Mutating a nanobody against a bacterial SRPBCC domain

The surface this nanobody covers on its target, a bacterial SRPBCC domain-containing protein, is largely hydrophobic, with leucines and aromatic residues on a helical stretch and neighboring strands and loops. All structures and outcomes here are model predictions, not experimental results.

Target sequence: MRIETNIQIKAPVEKVWNKLADFKSYLSWNFFITKIEGEQREGEKLIVNIAPPGGSPATFKPVITKYVPNKELRWVGTLGPQWLFRGEHYFQLKDNGDGTTDFMHGENFSGWLVPLFSLLAGKKTATGFGLMNSNLKHTLEKNE

Starting nanobody: EVQLVESGGGLVQAGGSLRLSCVASGIDVLFSILAWYRQPPGNERDWVATIALDRTFYADSVKGRFTVSRDNAKNTLYLQMNSLEPEDTATYYCWDFLRGIWGQGTLVTVSS

Structure prediction before any mutation:
Amino acid sequence: MRIETNIQIKAPVEKVWNKLADFKSYLSWNFFITKIEGEQREGEKLIVNIAPPGGSPATFKPVITKYVPNKELRWVGTLGPQWLFRGEHYFQLKDNGDGTTDFMHGENFSGWLVPLFSLLAGKKTATGFGLMNSNLKHTLEKNE
Amino acid sequence: EVQLVESGGGLVQAGGSLRLSCVASGIDVLFSILAWYRQPPGNERDWVATIALDRTFYADSVKGRFTVSRDNAKNTLYLQMNSLEPEDTATYYCWDFLRGIWGQGTLVTVSS
Repeated sequence: MRIETNIQIKAPVEKVWNKLADFKSYLSWNFFITKIEGEQREGEKLIVNIAPPGGSPATFKPVITKYVPNKELRWVGTLGPQWLFRGEHYFQLKDNGDGTTDFMHGENFSGWLVPLFSLLAGKKTATGFGLMNSNLKHTLEKNE
Repeated sequence: EVQLVESGGGLVQAGGSLRLSCVASGIDVLFSILAWYRQPPGNERDWVATIALDRTFYADSVKGRFTVSRDNAKNTLYLQMNSLEPEDTATYYCWDFLRGIWGQGTLVTVSS
């Protein structure tokens, strides 16, 4: 199963990436992911806090699987072993060549629990991705 | 507000049994994906067991010894631990996967 969202941000790709990679600033703009701590390279474990609107804070510890400046940030989280539940979360940037950036935000899900997860939380997960996308767009375009 | 509160930890001799409880509030345990994790001293949290609707899943190290269950009327998750070994010594946490909420943990010490 895949959830994938895409928005255009009226900012150069480097500005979008610098905001996305500035983990210390997340609390100031991101209502979905409020904190990320950890070294910014492949194989490193992160500490990620999520605070969905109307919900309680959560912490998980995914592993970065791809970190390419101005292009892609990707990490993997699991519930137990990978055959039970695995989420591969990704952010991808495309330079449109006109001062704007296409921001792709998605996740690949695999494992025995995916159908139940999709039934119980699939729409809310997509809404959460959309919330972060809007927060990022707003904060970057407001500063123009 | 969603809360998970573990209890039932303590000191037990090898070969003994213990039942952990996780009382939930603000969620319905029936429609949740709930898990037990444990953190041995000086180690990372390890997955122990998961319950989702009618299905239960277990780490290989606990299969046949541990049973996860729930009581919907009490909104409570249980972990029945039998044939305990010193390697089972850890702080045990319950976790609501869909909401990403952890309990505070309960310490289990298994003496040889």

Numbering is sequential along each chain and follows no antibody scheme. Mutations are always in the binder, and each variant is made from and compared with the incumbent, the best design so far.

Variant 1. Given R to E at position 99 in CDR3, the model expects diminished binding. R99 only grazes target S56 and A58, whereas E99 forms a salt bridge with target K124, and binder R55 gains contact with target W112. These gains do not explain the decline, though an exposed salt bridge often does little to repay the cost of shedding water.

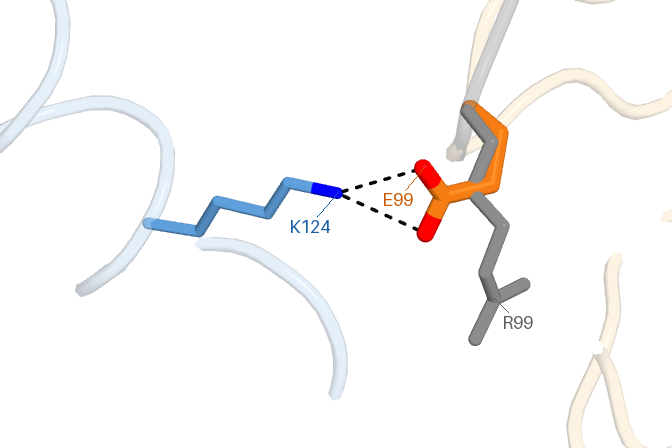
R to E at position 99 near target K124, with the old side chain gray, the new one orange and the target blue. Here and below, any dashes link polar atoms that lie close in one sampled model; the text goes by what most predictions agree on, which may be fewer bonds.

Variant 2. For the binder carrying S to I at position 32 in CDR1 and F to L at position 97 in CDR3, predicted association is disfavored relative to the incumbent. Unlike serine, I32 settles against target L116 and L120. L97 keeps target L79 and F85 but loses F117. Elsewhere, binder T50 gains target L84, binder F57 loses target L113, and binder R45 nears the like charge of target K61.

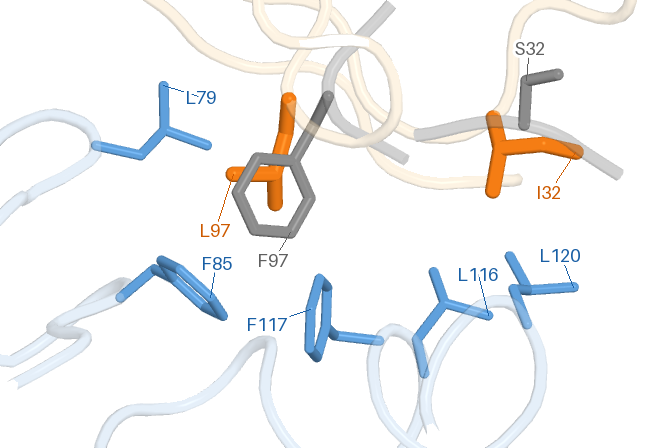
S to I at position 32 and F to L at position 97, with target L79, F85, L116, F117 and L120.

Variant 3. Looking at F to W at position 31 in CDR1 with F to I at position 57 in CDR2, the predicted verdict is strongly unfavorable. The model cannot place this binder reliably. F31 only brushes target L120, but F57 lies against target W83, L84 and L113. Losing that ring is a plausible cause, although the bulkier W31 may contribute.

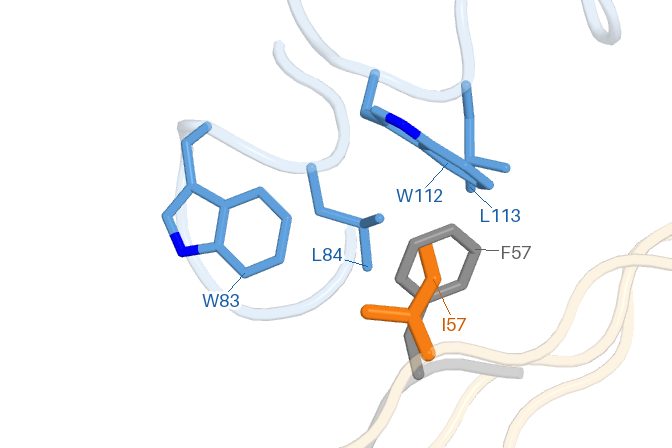
F to I at position 57, with target W83, L84, W112 and L113.

Variant 4. Given A to Y at position 52 and F to E at position 57, both in CDR2, the model expects greatly diminished binding. No dependable complex emerges. Tyrosine may crowd target L113 and L116, which alanine just reaches, while glutamate would bring a charge into the hydrophobic site of F57.

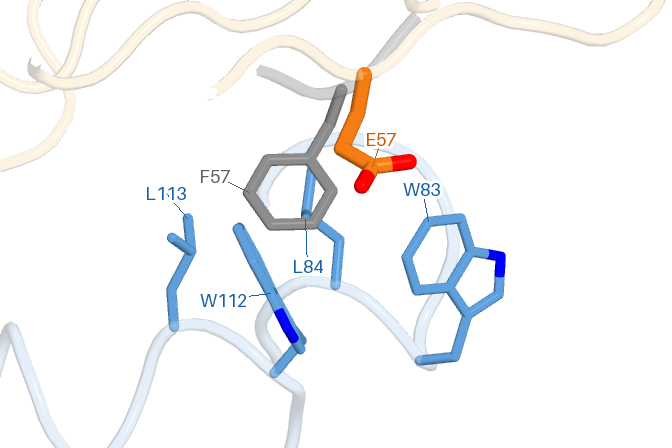
F to E at position 57, with target W83, L84, W112 and L113.

Variant 5. With F to L at position 97 alone, predicted association is disfavored. Leucine again holds target L79 and F85 while losing F117, which binder I33 now contacts. It appears to be an incomplete substitute for the aromatic ring.

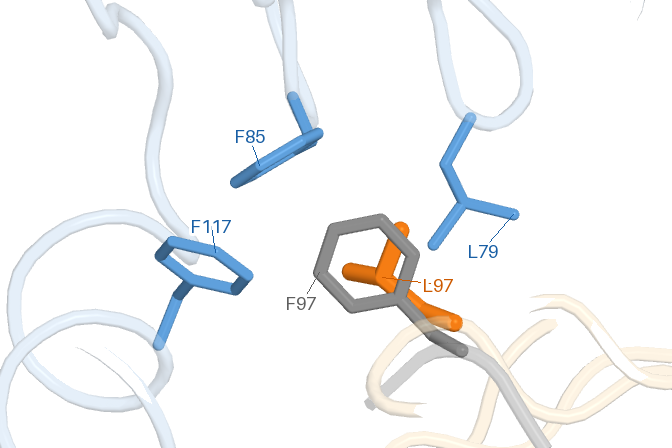
F to L at position 97, with target L79, F85 and F117.

Variant 6. Looking at F to Y at position 31 with F to G at position 97, the predicted verdict is favorable, and this variant becomes the incumbent. Y31 rests against target L120, which F31 scarcely reached. G97 gives up the ring's contacts and merely skims target F60 and L79. Binder I33 moves from target L116 to F117, while binder T50 and A52 gain target L113 and L116, respectively. Binder Y37 loses target L79, and the salt bridge from binder E44 to target K45 disappears. The binder seems to reseat itself, though neither mutation can be credited alone.

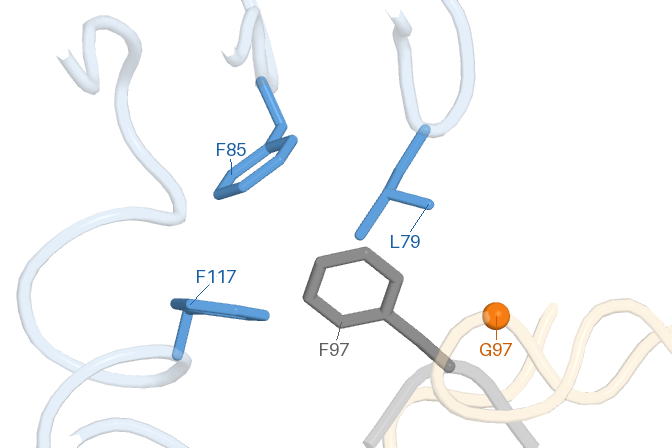
F to G at position 97, with target L79, F85 and F117.

Variant 7. Given L to F at position 98 and G to H at position 100, both in CDR3, the model expects greatly diminished binding. It finds no credible arrangement. L98 lies against target F117 and G100 sits near target T59 and F60, so either larger residue could crowd the loop.

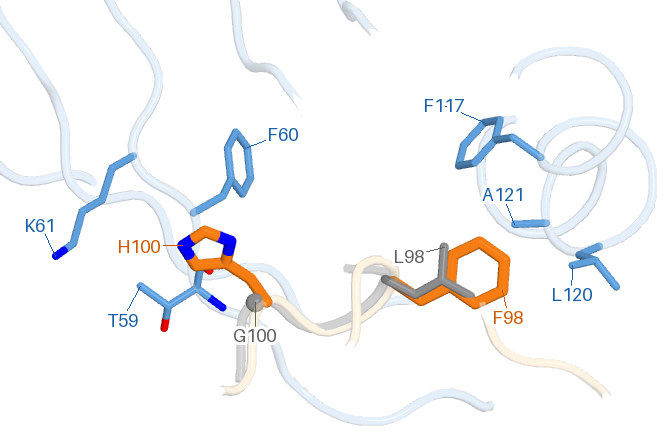
L to F at position 98 and G to H at position 100, with target T59, F60, F117, L120 and A121.

Variant 8. For the binder carrying R to T at position 55 in CDR2 and G to L at position 97, predicted association is strongly disfavored. Position 55 exchanges target L116 for W112, and L97 engages target L79 and F85. The starting contacts of binder I33, Y37 and E44 return, while binder Y31, W47 and T50 lose target L120, W83 and L113, respectively.

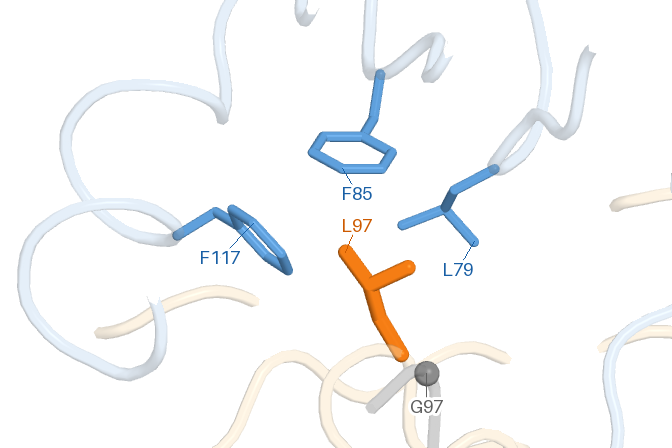
G to L at position 97, with target L79, F85 and F117.

Variant 9. Looking at L to F at position 98 alone, the predicted verdict is strongly unfavorable. Again the binder cannot be placed with confidence, so this mutation suffices without H100. The rigid ring may fit poorly where leucine meets target F117.

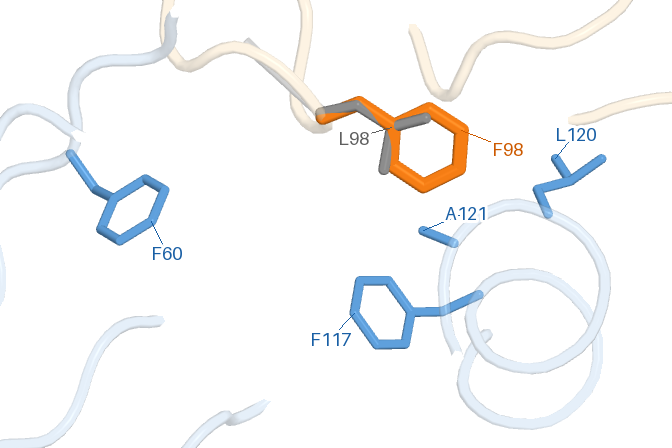
L to F at position 98, with target F60, F117, L120 and A121.

Variant 10. Given G to L at position 97 alone, the model expects greatly diminished binding. Leucine reaches target L79, F85 and F117, yet the surrounding gains and losses repeat those of variant 8, without T55. A side chain here seems to push the binder back toward its starting arrangement, and leucine's own contacts do not compensate.

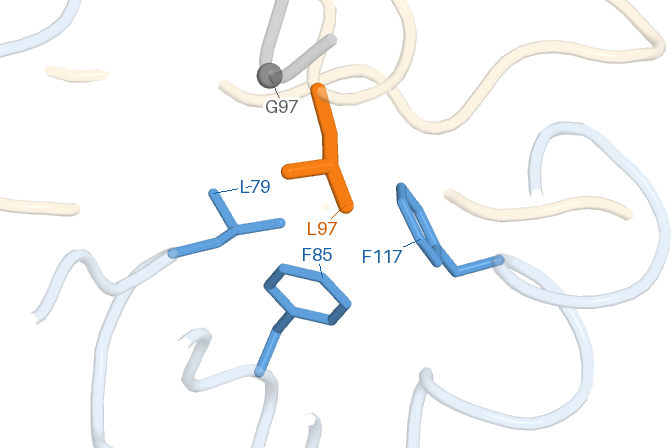
G to L at position 97, with target L79, F85 and F117.

Variant 11. For the binder carrying W to M at position 95 in CDR3, predicted association is favored, and this becomes the incumbent, retaining Y31 and G97. W95 presses against target L79, whereas M95 hardly reaches it. The contacts do not explain the gain, though a slimmer, flexible side chain may ease crowding.

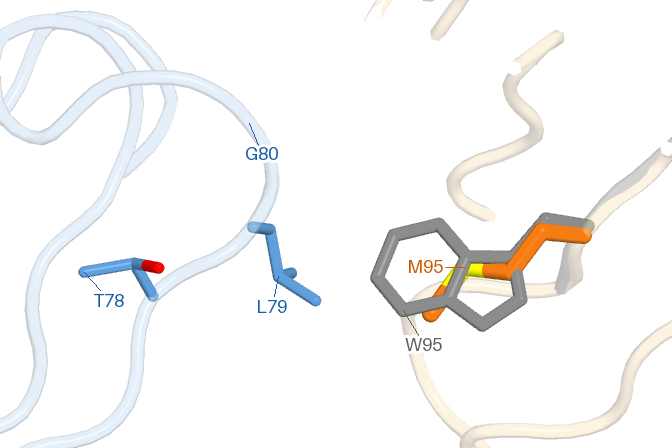
W to M at position 95, with target T78, L79 and G80.

Variant 12. Looking at G to L at position 97 with L to F at position 98, the predicted verdict is strongly unfavorable. No reliable complex results. The mutations add bulk near target L79 and F117, and each was already costly alone before M95 was introduced.

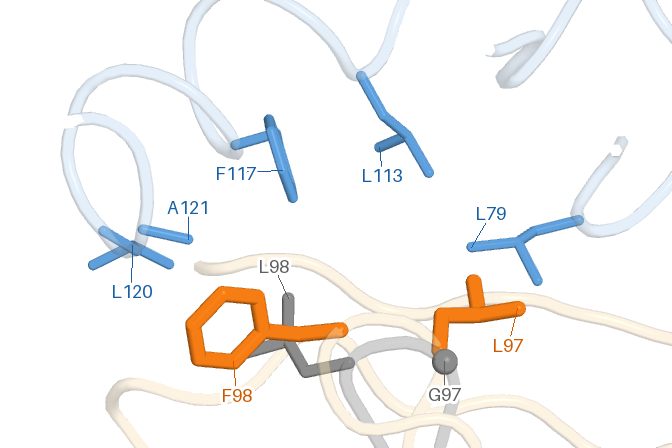
G to L at position 97 and L to F at position 98, with target L79, L113, F117, L120 and A121.

Variant 13. Given A to M at position 52 and R to L at position 99, the model expects greatly diminished binding. The binder's placement becomes uncertain. In the incumbent, A52 nestles against target L116, while R99 lies along target S56 and A58 and forms a backbone-to-backbone hydrogen bond with target T59. Methionine may be too long, or branched leucine may disturb that pairing.

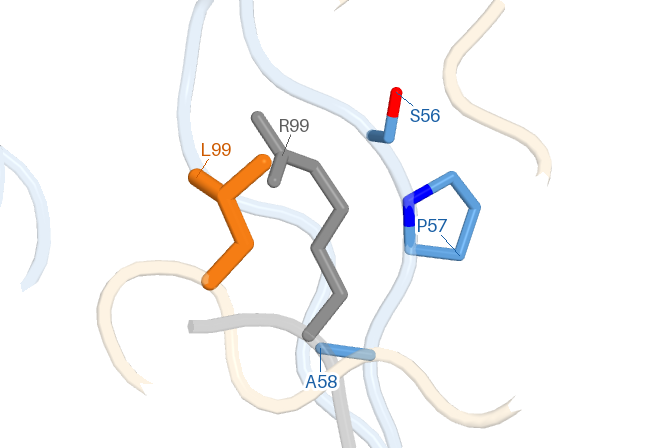
R to L at position 99, with target S56, P57 and A58.

Variant 14. For the binder carrying L to F at position 98, now alongside M95, predicted association is disfavored. This time the complex is defined: F98 keeps target F117 and adds L120 and A121, while binder T50 gains target L84. The extra contacts leave the decline unexplained, and touching more surface need not mean fitting better.

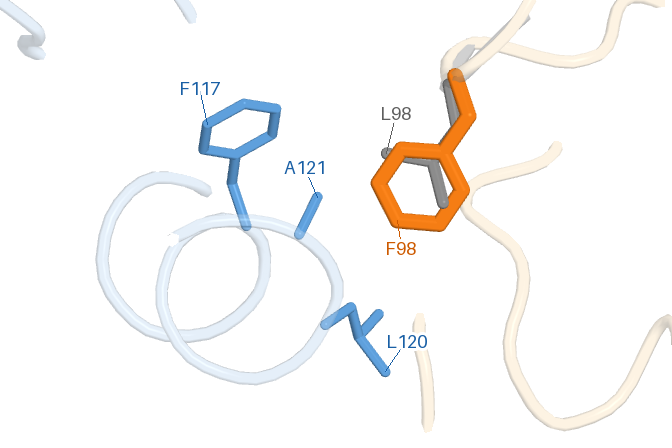
L to F at position 98, with target F117, L120 and A121.

Variant 15. Looking at R to E at position 99 with G to H at position 100, the predicted verdict is strongly unfavorable. E99 loses the backbone bond to target T59 and only grazes target A58 and K124, while H100 makes glancing contact with target A58, T59 and F60. Binder L98 gains target L120, but binder T50 shifts from target L113 to L84 and binder A52 loses target L116. Disturbing CDR3 appears to displace CDR2 as well.

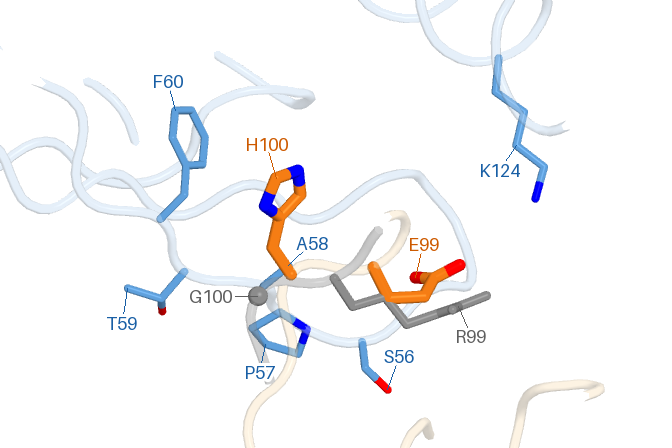
R to E at position 99 and G to H at position 100, with target S56, A58, T59, F60 and K124.

Variant 16. Given I to V at position 33 in CDR1, the model expects diminished binding. I33 spans target F117 and L120, whereas valine, one carbon smaller, contacts target L113 instead. Isoleucine's extra reach probably matters on this helical face.

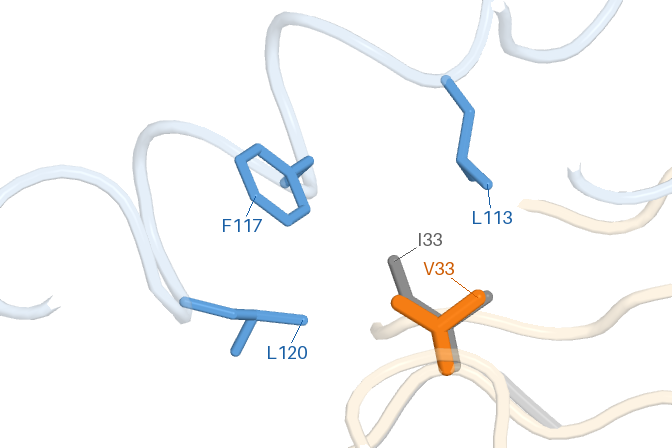
I to V at position 33, with target L113, F117 and L120.

Variant 17. For the binder carrying I to V at position 33 and R to E at position 99, predicted association is strongly disfavored. V33 only skims target L113 and L116, and E99 trades the pairing with target T59 for a salt bridge to target K124. Binder V2 gains a hydrogen bond with target S56 and binder T50 meets target L84, but binder Y31, T50 and A52 lose their helical contacts.

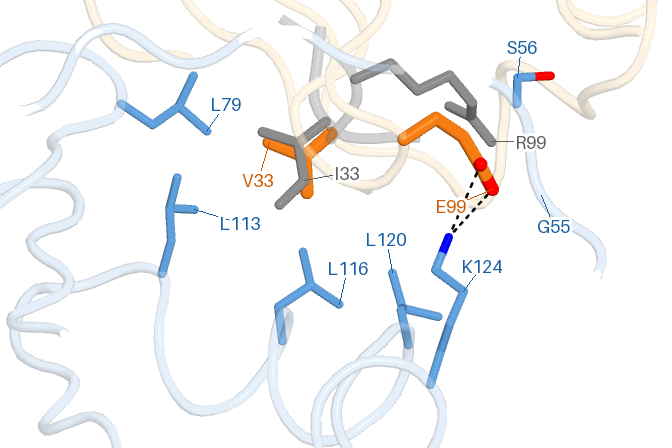
I to V at position 33 and R to E at position 99, with target S56, L113, L116, L120 and K124.

The best design is variant 11, carrying F to Y at position 31, W to M at position 95 and F to G at position 97. Its predicted binding is far better than that of the starting nanobody, and the modelled interface is moderately confident.

Final nanobody: EVQLVESGGGLVQAGGSLRLSCVASGIDVLYSILAWYRQPPGNERDWVATIALDRTFYADSVKGRFTVSRDNAKNTLYLQMNSLEPEDTATYYCMDGLRGIWGQGTLVTVSS

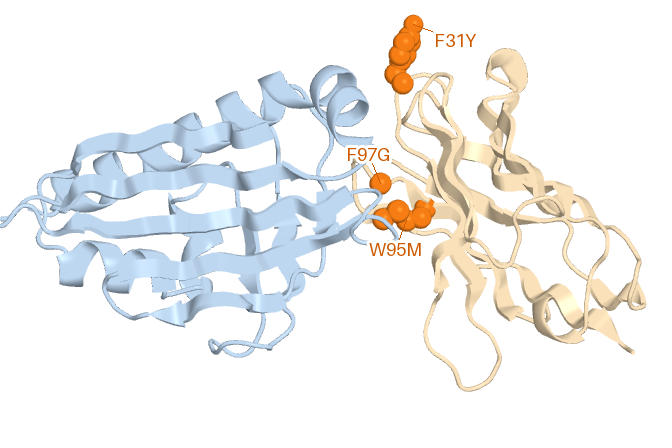
The final complex, with the target pale blue, the binder pale orange and the side chains that differ from the start as orange spheres.

The predictions favor close hydrophobic coverage of target L113, L116, F117 and L120, supplied by binder Y31, I33, T50, A52, L53, R55 and L98. Isoleucine is preferred to valine at position 33, and leucine to phenylalanine at 98. On the target loops, the aromatic binder residues W47 and F57 together cover G80, P81, W83, L84 and W112, while binder Y37 hydrogen bonds to the backbone of target G80. Binder R99 holds the strand edge at target A58 and T59.

Near target L79, the predictions favor less bulk, with methionine at binder position 95 and glycine at 97, the latter accompanied by Y31. They argue against leucine at 97, and against glutamate at 99 despite its possible salt bridge to target K124. Replacing binder F57 or enlarging A52 or G100 also looks risky, although those mutations appear only in pairs.